The binder covers a compact patch of a CatB-related O-acetyltransferase from Bacteroidota. A greasy strand lies beside a short helix that begins with a proline and a histidine, and acidic side chains are scattered around the rim. The binder is a 66-residue minibinder. The structures and binding outcomes below were all computed; none was measured.

Target sequence: MKGEIKIGENNKIQGATLLGKIKIGDYTSLWGPNLDVHSNKEASVEIGNFCSIARNVSFQSFNHNFKKPTSYFVGQNLFKEKWENEKVYKGNIVLQNDVWIGAHSIILGGITIENGAVIAANSVVNKDVPAYAIVAGSPAKIIGYRFEPHIVSQFQELAWWNWSTEKIKRNKSFFEQEVTEASLNHIIHD

Starting binder: QYPYTAEEVLGMTREELKEFVEIIKKNPPGPDHPYVTKKWLDSMKRGVEESKNLSTLRKYLAMVPE

Folding the sequences together gives this model.
Amino acid sequence: MKGEIKIGENNKIQGATLLGKIKIGDYTSLWGPNLDVHSNKEASVEIGNFCSIARNVSFQSFNHNFKKPTSYFVGQNLFKEKWENEKVYKGNIVLQNDVWIGAHSIILGGITIENGAVIAANSVVNKDVPAYAIVAGSPAKIIGYRFEPHIVSQFQELAWWNWSTEKIKRNKSFFEQEVTEASLNHIIHD
Amino acid sequence: QYPYTAEEVLGMTREELKEFVEIIKKNPPGPDHPYVTKKWLDSMKRGVEESKNLSTLRKYLAMVPE
């Protein structure tokens, strides 16, 4: 099996526990303390480029099986065996690019958080979050979007998180300013 | 309340999405909806007309029927 944890370039990782099968892209910040990415090969965690993950965030790749007589891992811990039904896997967790997860949030298994999404602090995310949506609460609900729909489409097509560092540097002013109708008019392409 | 389910919206063509935006504009979900506003719907209409890829816009519109 290839390495369990794969981390790209130019990341900032501090105060985070990374366990299991994890892939992290480029220019992503995992800024603890108490930031927990718990996964395994049955339920991996993938995090893209330019993500910002705040302190006290937990990624919960699996649950205890509360439909058994006990939710405790008695098979693992008392019997010292691997029982197939003590952990319930809802699937992988995927964060695309430019995702911001606010402090004290919990990300449950089997969900995709799409490009540009914002998770407000202290949220429990149990469903997919579409691109550029802002979600909040427990369970989290969509409370808005970062940009109007036609601008979101333009950003999805632009896919700036895939640009080279050089192209990002050439487009400094695009990144410095709040988004307007005119924001894409002056992109310096290769 | 709307004539389409979320799953049906996810499969819509560009022309079907244009029609659905007009249905929502005529029958909005409520005056206090947190994001489905007149401004949002005008932008949605423009997005459906102009975008190369409708995947995200389908997802947005699919959430309106709940």

On the target, the strand runs from Ile142 to Tyr145. The helix carries Pro149, His150, Val152, Ser153, Gln154, Gln156 and Glu157. Nearby loops add Glu114, Pro130, Ala131, Glu148 and Glu181. The binder meets this patch with a loop around Tyr35, with helix 3 (Lys39 to Arg46), and with helix 4 (Thr56 to Met63) and the loop before it. The starting design was the first reference.

### Step 1: Y35V, S43Y, M63F

The edits were Y35V in the loop, S43Y on helix 3 and M63F on helix 4. The modelled interaction got much weaker, so the starting design stayed the reference. Tyr35 had lain against the target's Ile142, Gly144 and Tyr145, Ser43 had hydrogen-bonded to His150, and Met63 had touched Pro130 and Ile142. With the edits, the model no longer settled on a reliable placement. Valine's smaller, non-aromatic side chain probably covers the strand less well, though the three edits cannot be separated.

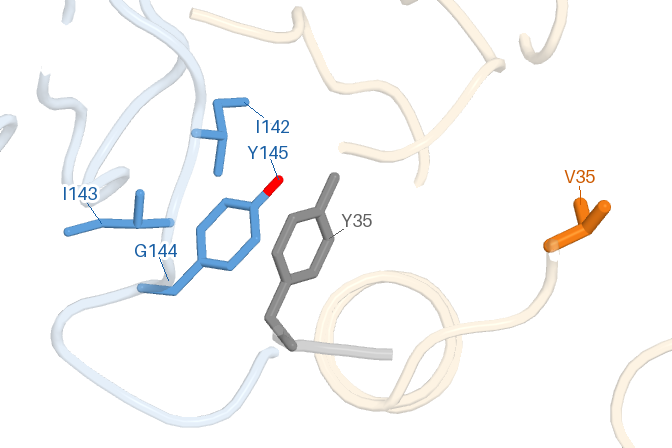
Binder edit Y35V laid onto the earlier design's pose, with the old side chain gray, the new one orange and the target's Ile142, Ile143, Gly144 and Tyr145 blue. The close-ups each come from a single predicted structure, whose polar contacts are dashed; the description keeps to bonds found in a majority of the models.

### Step 2: Y35Q, S43R, R46T

Here Y35Q was joined by two helix 3 edits, S43R and R46T. Again the modelled interaction became far weaker, and the reference did not change. Arg46 had reached two target residues, hydrogen-bonding to His150 and forming a salt bridge with Glu181. Threonine has no charge to offer Glu181, which may have contributed. No dependable pose remained to show what the new side chains did, or which edit mattered most.

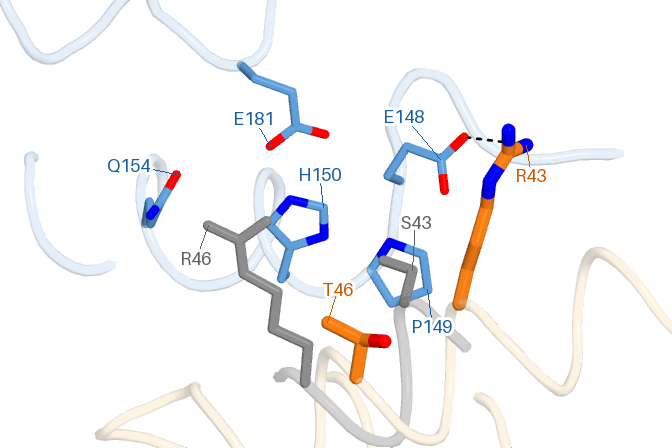
Binder edits S43R and R46T near the target's Glu148, Pro149, His150, Gln154 and Glu181.

### Step 3: R46K, K59L

This step combined R46K on helix 3 with K59L on helix 4. The result was a weaker modelled interaction, and the starting design was kept. Lys46 still touched the target's His150 but lost both the hydrogen bond to it and the salt bridge with Glu181. Leu59 gave up Lys59's salt bridge with Glu114 and rested on Pro130 instead. Two charge pairings with the target had gone, a likely reason for the decline.

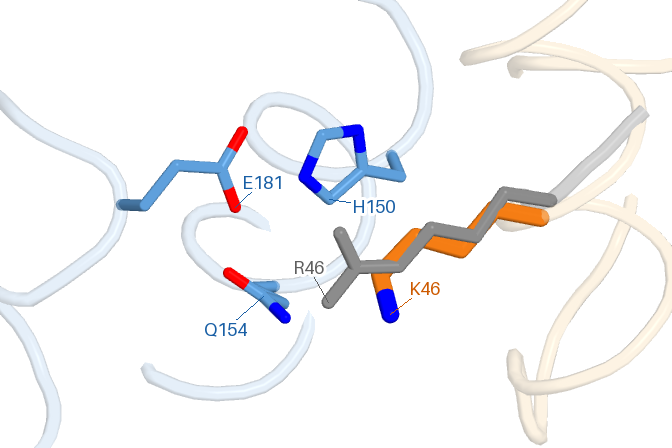
Binder edit R46K near the target's His150, Gln154 and Glu181.

### Step 4: S55R, K59I

Both edits, S55R and K59I, fell on helix 4. The modelled interaction got stronger, and this design became the new reference, carrying both forward. Ser55 had made no steady contact with the target, whereas Arg55 formed a salt bridge with Glu114. That replaced the one lost with Lys59, while Ile59 rested on Pro130. Tyr35 also gained contact with the target's Ile143. A plausible reading is that the pair kept the charge pairing and added a nonpolar contact, but neither edit was tested alone.

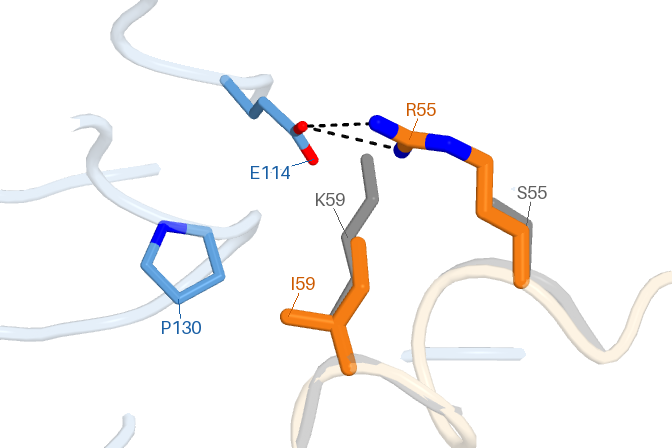
Binder edits K59I and S55R near the target's Glu114 and Pro130.

### Step 5: K39R, M63K

Next came K39R on helix 3 and M63K near the end of helix 4. With these, the modelled interaction weakened, and the step 4 design remained the reference. Arg39 kept Lys39's contact and salt bridge with the target's Glu148. Lys63 still touched Ile142 but lost Met63's contact with Pro130. Putting a charged group where a nonpolar one had met nonpolar residues is a reasonable suspect, though K39R may also have played a part.

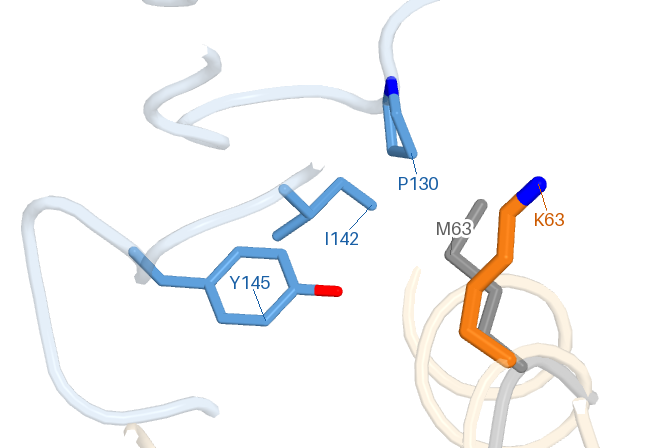
Binder edit M63K near the target's Pro130, Ile142 and Tyr145.

### Step 6: M44T, L57T

Two nonpolar residues became threonine: M44T on helix 3 and L57T on helix 4. The modelled interaction dropped sharply, leaving the reference as it was. Met44 and Leu57 had both rested against the target's Pro149, one from each helix. After the edits, the binder had no reliably predicted position. Threonine is smaller and more polar than either, so it probably makes a poorer partner for the proline. Which loss counted more is unknown.

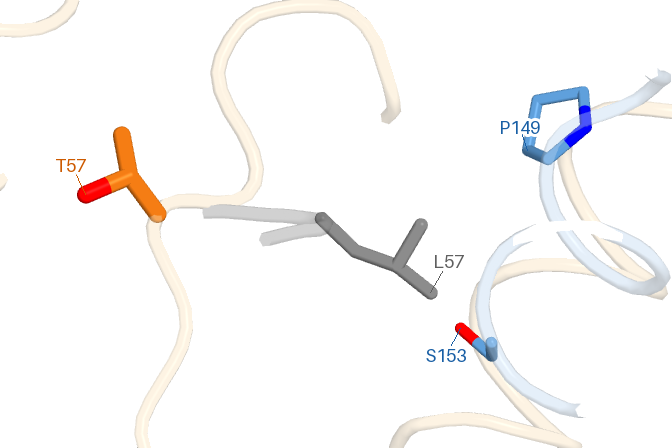
Binder edit L57T laid onto the earlier design's pose, near the target's Pro149 and Ser153.

### Step 7: I23L, K39R

The edits were I23L on helix 2 and, once more, K39R. This version had a weaker modelled interaction and was not carried forward. Residue 23 made no steady contact with the target before or after. Arg39, like Lys39, touched Glu148 and formed a salt bridge with it. The listed contacts therefore do not explain the decline.

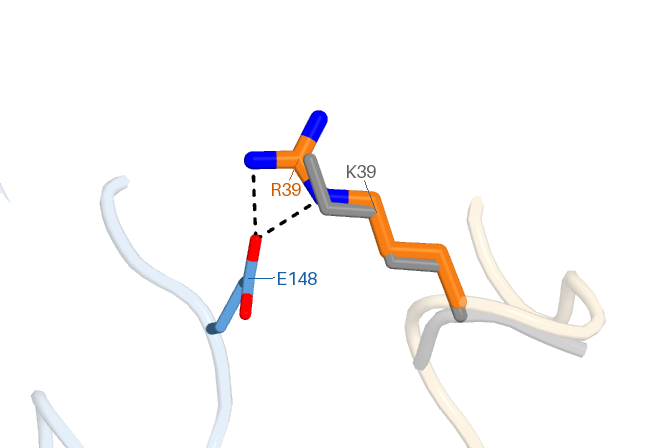
Binder edit K39R near the target's Glu148.

### Step 8: Y35M, S43T, R46H

Three positions changed together: Y35M, S43T and R46H. A much weaker modelled interaction followed, and the step 4 design stayed in place. Tyr35 had spanned the target strand from Ile142 to Tyr145, Ser43 had bonded to His150, and Arg46 had held both His150 and Glu181. None of these contacts could be followed, because the new pose was unreliable. Methionine is nonpolar but lacks tyrosine's aromatic ring, which may matter here; the other two edits cloud the picture.

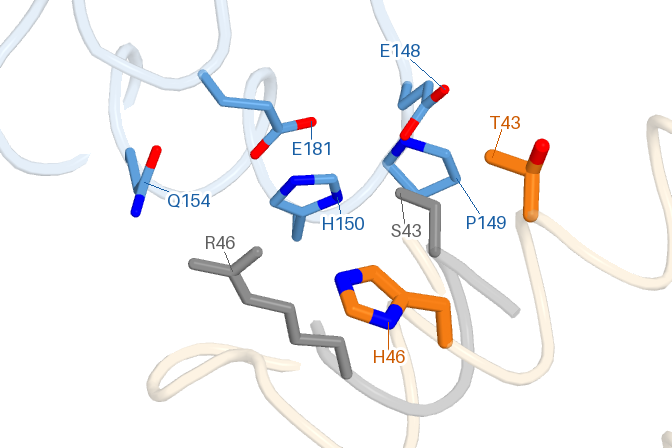
Binder edits S43T and R46H near the target's Glu148, Pro149, His150, Gln154 and Glu181.

### Step 9: P34K, N53D

Two loop residues at the edge of the interface were edited, P34K and N53D. The modelled interaction came out weaker, so the reference held. Pro34 had made only slight contact with the target's Ile143, and Lys34 made no steady contact. Asp53 stayed marginally close to Glu157, as Asn53 had been, while neighboring Lys52 lost its side-chain contact with that glutamate. Placing one negative charge near another may have been unfavorable, but P34K could also have contributed.

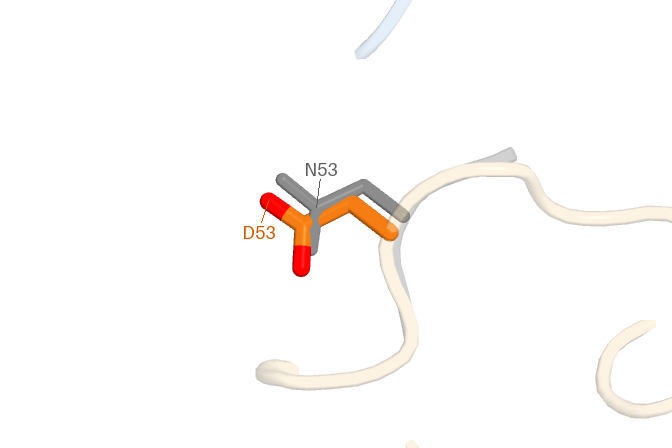
Binder edit N53D, with no target residue close enough to be drawn.

### Step 10: Y35A, K52R

This time Y35A was paired with K52R, in the loop before helix 4. The modelled interaction became far weaker, and neither edit was kept. The binder shifted on the target. Ala35 no longer held the strand, and Arg52 lost both the backbone hydrogen bond to Glu157 and the contact beside it. Tyr60 also came away from Pro149. Alanine has very little side chain with which to replace tyrosine's broad contact, a likely part of the cause.

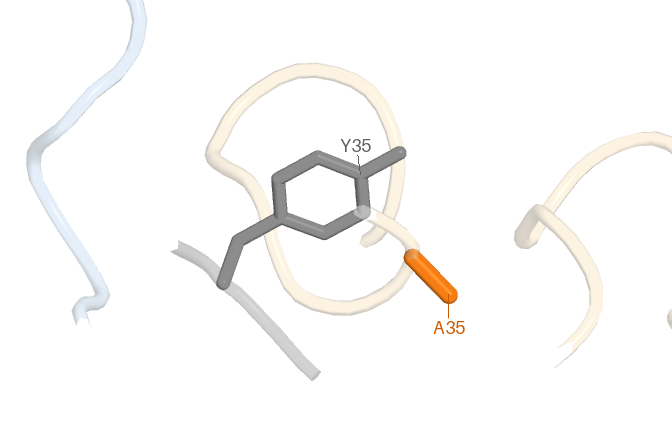
Binder edit Y35A, with the old binder laid onto the new pose and no target residue close enough to be drawn.

### Step 11: Y35A, G47Q, T56E

Y35A appeared again, now with G47Q on helix 3 and T56E on helix 4. As modelled, the interaction was much weaker, and the reference was unchanged. Gly47 had only grazed the target's His150, while Thr56 had hydrogen-bonded to Gln156. The prediction gave no trustworthy pose for the new version. Losing the tyrosine ring is again a reasonable suspect, but the other edits prevent a firm assignment.

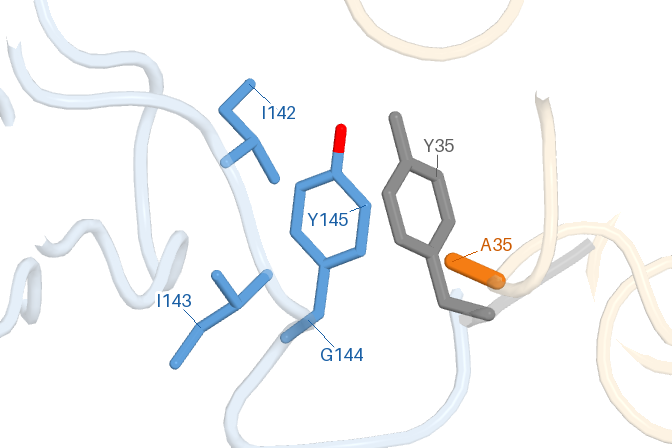
Binder edit Y35A laid onto the earlier design's pose, near the target's Ile142, Ile143, Gly144 and Tyr145.

### Step 12: Y35L, S43T, S51K

The set was Y35L, S43T and S51K. Its modelled interaction was far weaker than the reference's, so the step 4 design was retained. Besides the contacts of Tyr35 and Ser43, this step altered Ser51, which had hydrogen-bonded to the target's Ser153. The binder could no longer be placed with confidence. Leucine is nonpolar but not aromatic, so greasiness alone may not suffice at position 35. The combined edits leave that unproven.

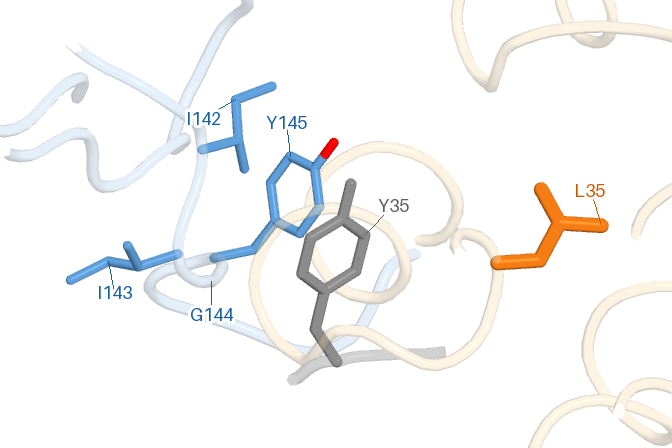
Binder edit Y35L laid onto the earlier design's pose, near the target's Ile142, Ile143, Gly144 and Tyr145.

### Step 13: P34L, R46S

P34L in the loop was combined with R46S on helix 3. The modelled interaction weakened greatly, and the reference stayed put. Pro34's touch on the target's Ile143 had been slight, whereas Arg46 had contacted His150 and paired with Glu181. No pose was reliable enough to reveal replacement contacts. Serine is short and uncharged, so it cannot restore that salt bridge, a probable but not isolated cause.

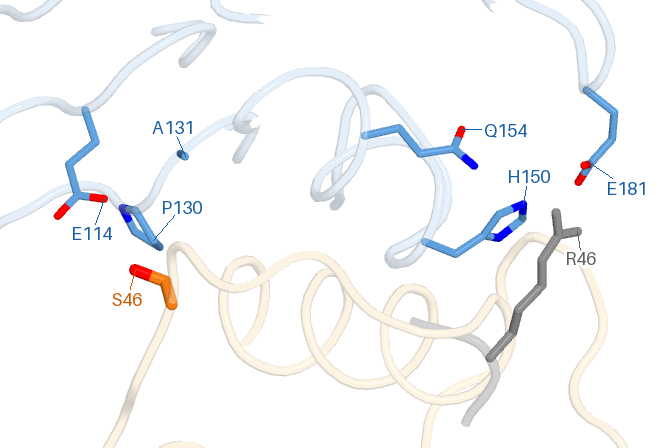
Binder edit R46S laid onto the earlier design's pose, near the target's Glu114, Pro130, Ala131, His150, Gln154 and Glu181.

### Step 14: G11K, M44V, Y60M

The edits were G11K on helix 1, M44V on helix 3 and Y60M on helix 4. The modelled interaction got stronger, and all three were carried into a new reference. Lys11 made no steady contact with the target. Val44 kept Met44's place against Pro149. Met60 lost Tyr60's hydrogen bond to the backbone of Ala131 but kept its contacts with Tyr145, Pro149 and Val152. Pro34 now rested on Ile143 and Trp40 on Tyr145, while Lys39, Lys52 and Met63 each lost a contact. With gains and losses mixed, the contacts do not show which edit helped.

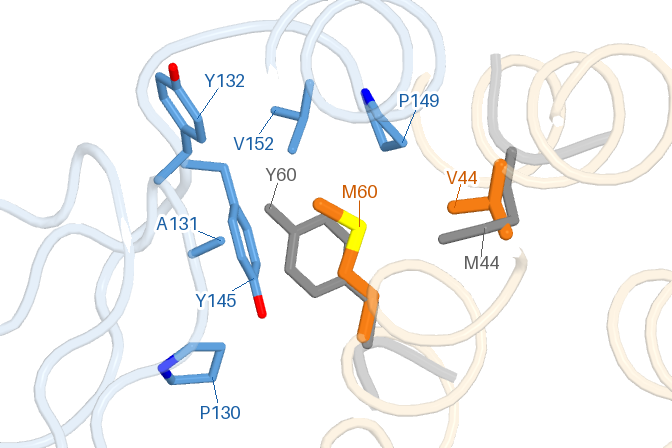
Binder edits Y60M and M44V near the target's Pro130, Ala131, Tyr132, Tyr145, Pro149 and Val152.

### Step 15: E50Q, S51A

E50Q, at the end of helix 3, was tested with S51A in the adjoining loop. This gave a weaker modelled interaction, and the step 14 design remained the reference. Gln50 kept only the marginal contact that Glu50 had with the target's Gln154. Ala51 lost the hydrogen bond to Ser153, and Met63 regained contact with Pro130. Alanine's side chain cannot hydrogen-bond, which may account for the decline, although E50Q was changed too.

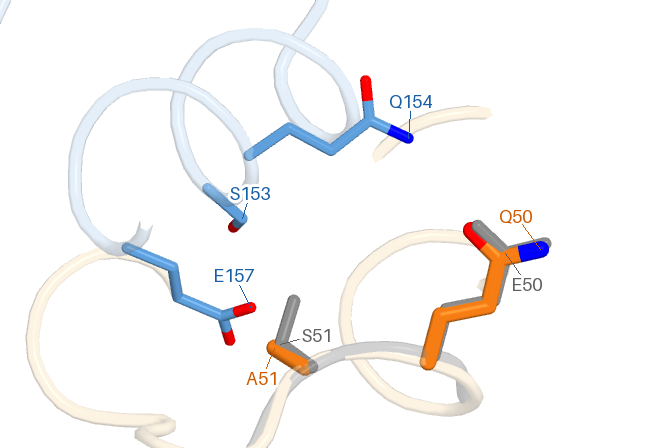
Binder edits S51A and E50Q near the target's Ser153, Gln154 and Glu157.

### Step 16: S51Q, M60N

The pair was S51Q and M60N. The modelled interaction became much weaker, and the step 14 design was still the reference. Ser51 had hydrogen-bonded to the target's Ser153, and Met60 had rested against Tyr145, Pro149 and Val152. Neither replacement could be followed in a dependable pose. Asparagine is polar and smaller than methionine, so it probably suits that nonpolar contact poorly, but S51Q may share the blame.

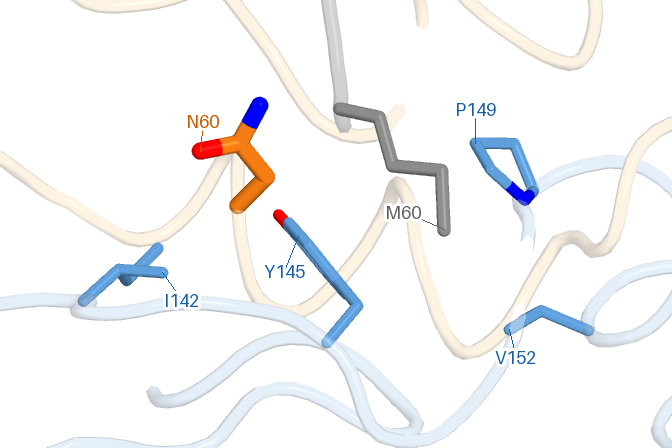
Binder edit M60N laid onto the earlier design's pose, near the target's Ile142, Tyr145, Pro149 and Val152.

### The design that stood at the end

The step 14 design was the best overall, with a stronger modelled interaction than the starting design. It carries S55R, K59I, G11K, M44V and Y60M.

Final binder: QYPYTAEEVLKMTREELKEFVEIIKKNPPGPDHPYVTKKWLDSVKRGVEESKNLRTLRIMLAMVPE

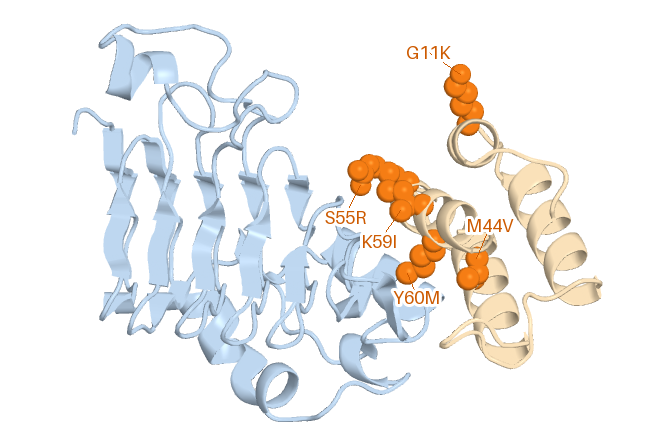
The whole final complex, with the target pale blue, the binder pale orange and the side chains that differ from the start shown as orange spheres.

### What this target wants from a binder

The predictions favor an aromatic tyrosine at binder position 35, against the target strand from Ile142 to Tyr145. Valine, glutamine, methionine, alanine and leucine all came with large losses, though always alongside other edits.

The target's Pro149 calls for nonpolar neighbors. Leucine at 57 and methionine or valine at 44 fit, while threonine at both together did not. Position 60 accepted tyrosine or methionine; asparagine appeared only in a much weaker design. At 63, methionine is the safer choice over lysine or phenylalanine, with the same caution about combined edits.

Around the rim, positive charge suits the target's acidic residues. Arginine at 46 pairs with Glu181 and also reaches His150; lysine, threonine, histidine and serine there all accompanied losses. Arginine at 55 can pair with Glu114, leaving isoleucine at 59 to meet Pro130. Lysine at 39 is favored for Glu148, although arginine made the same contacts and its two declines remain unexplained.

Small serines at 43 and 51 serve the hydrogen bonds to His150 and Ser153, and no replacement tried at either accompanied a gain. Things to avoid, as far as these predictions go, are trimming Tyr35, placing polar groups against Pro149, and giving up the charge pairing at position 46.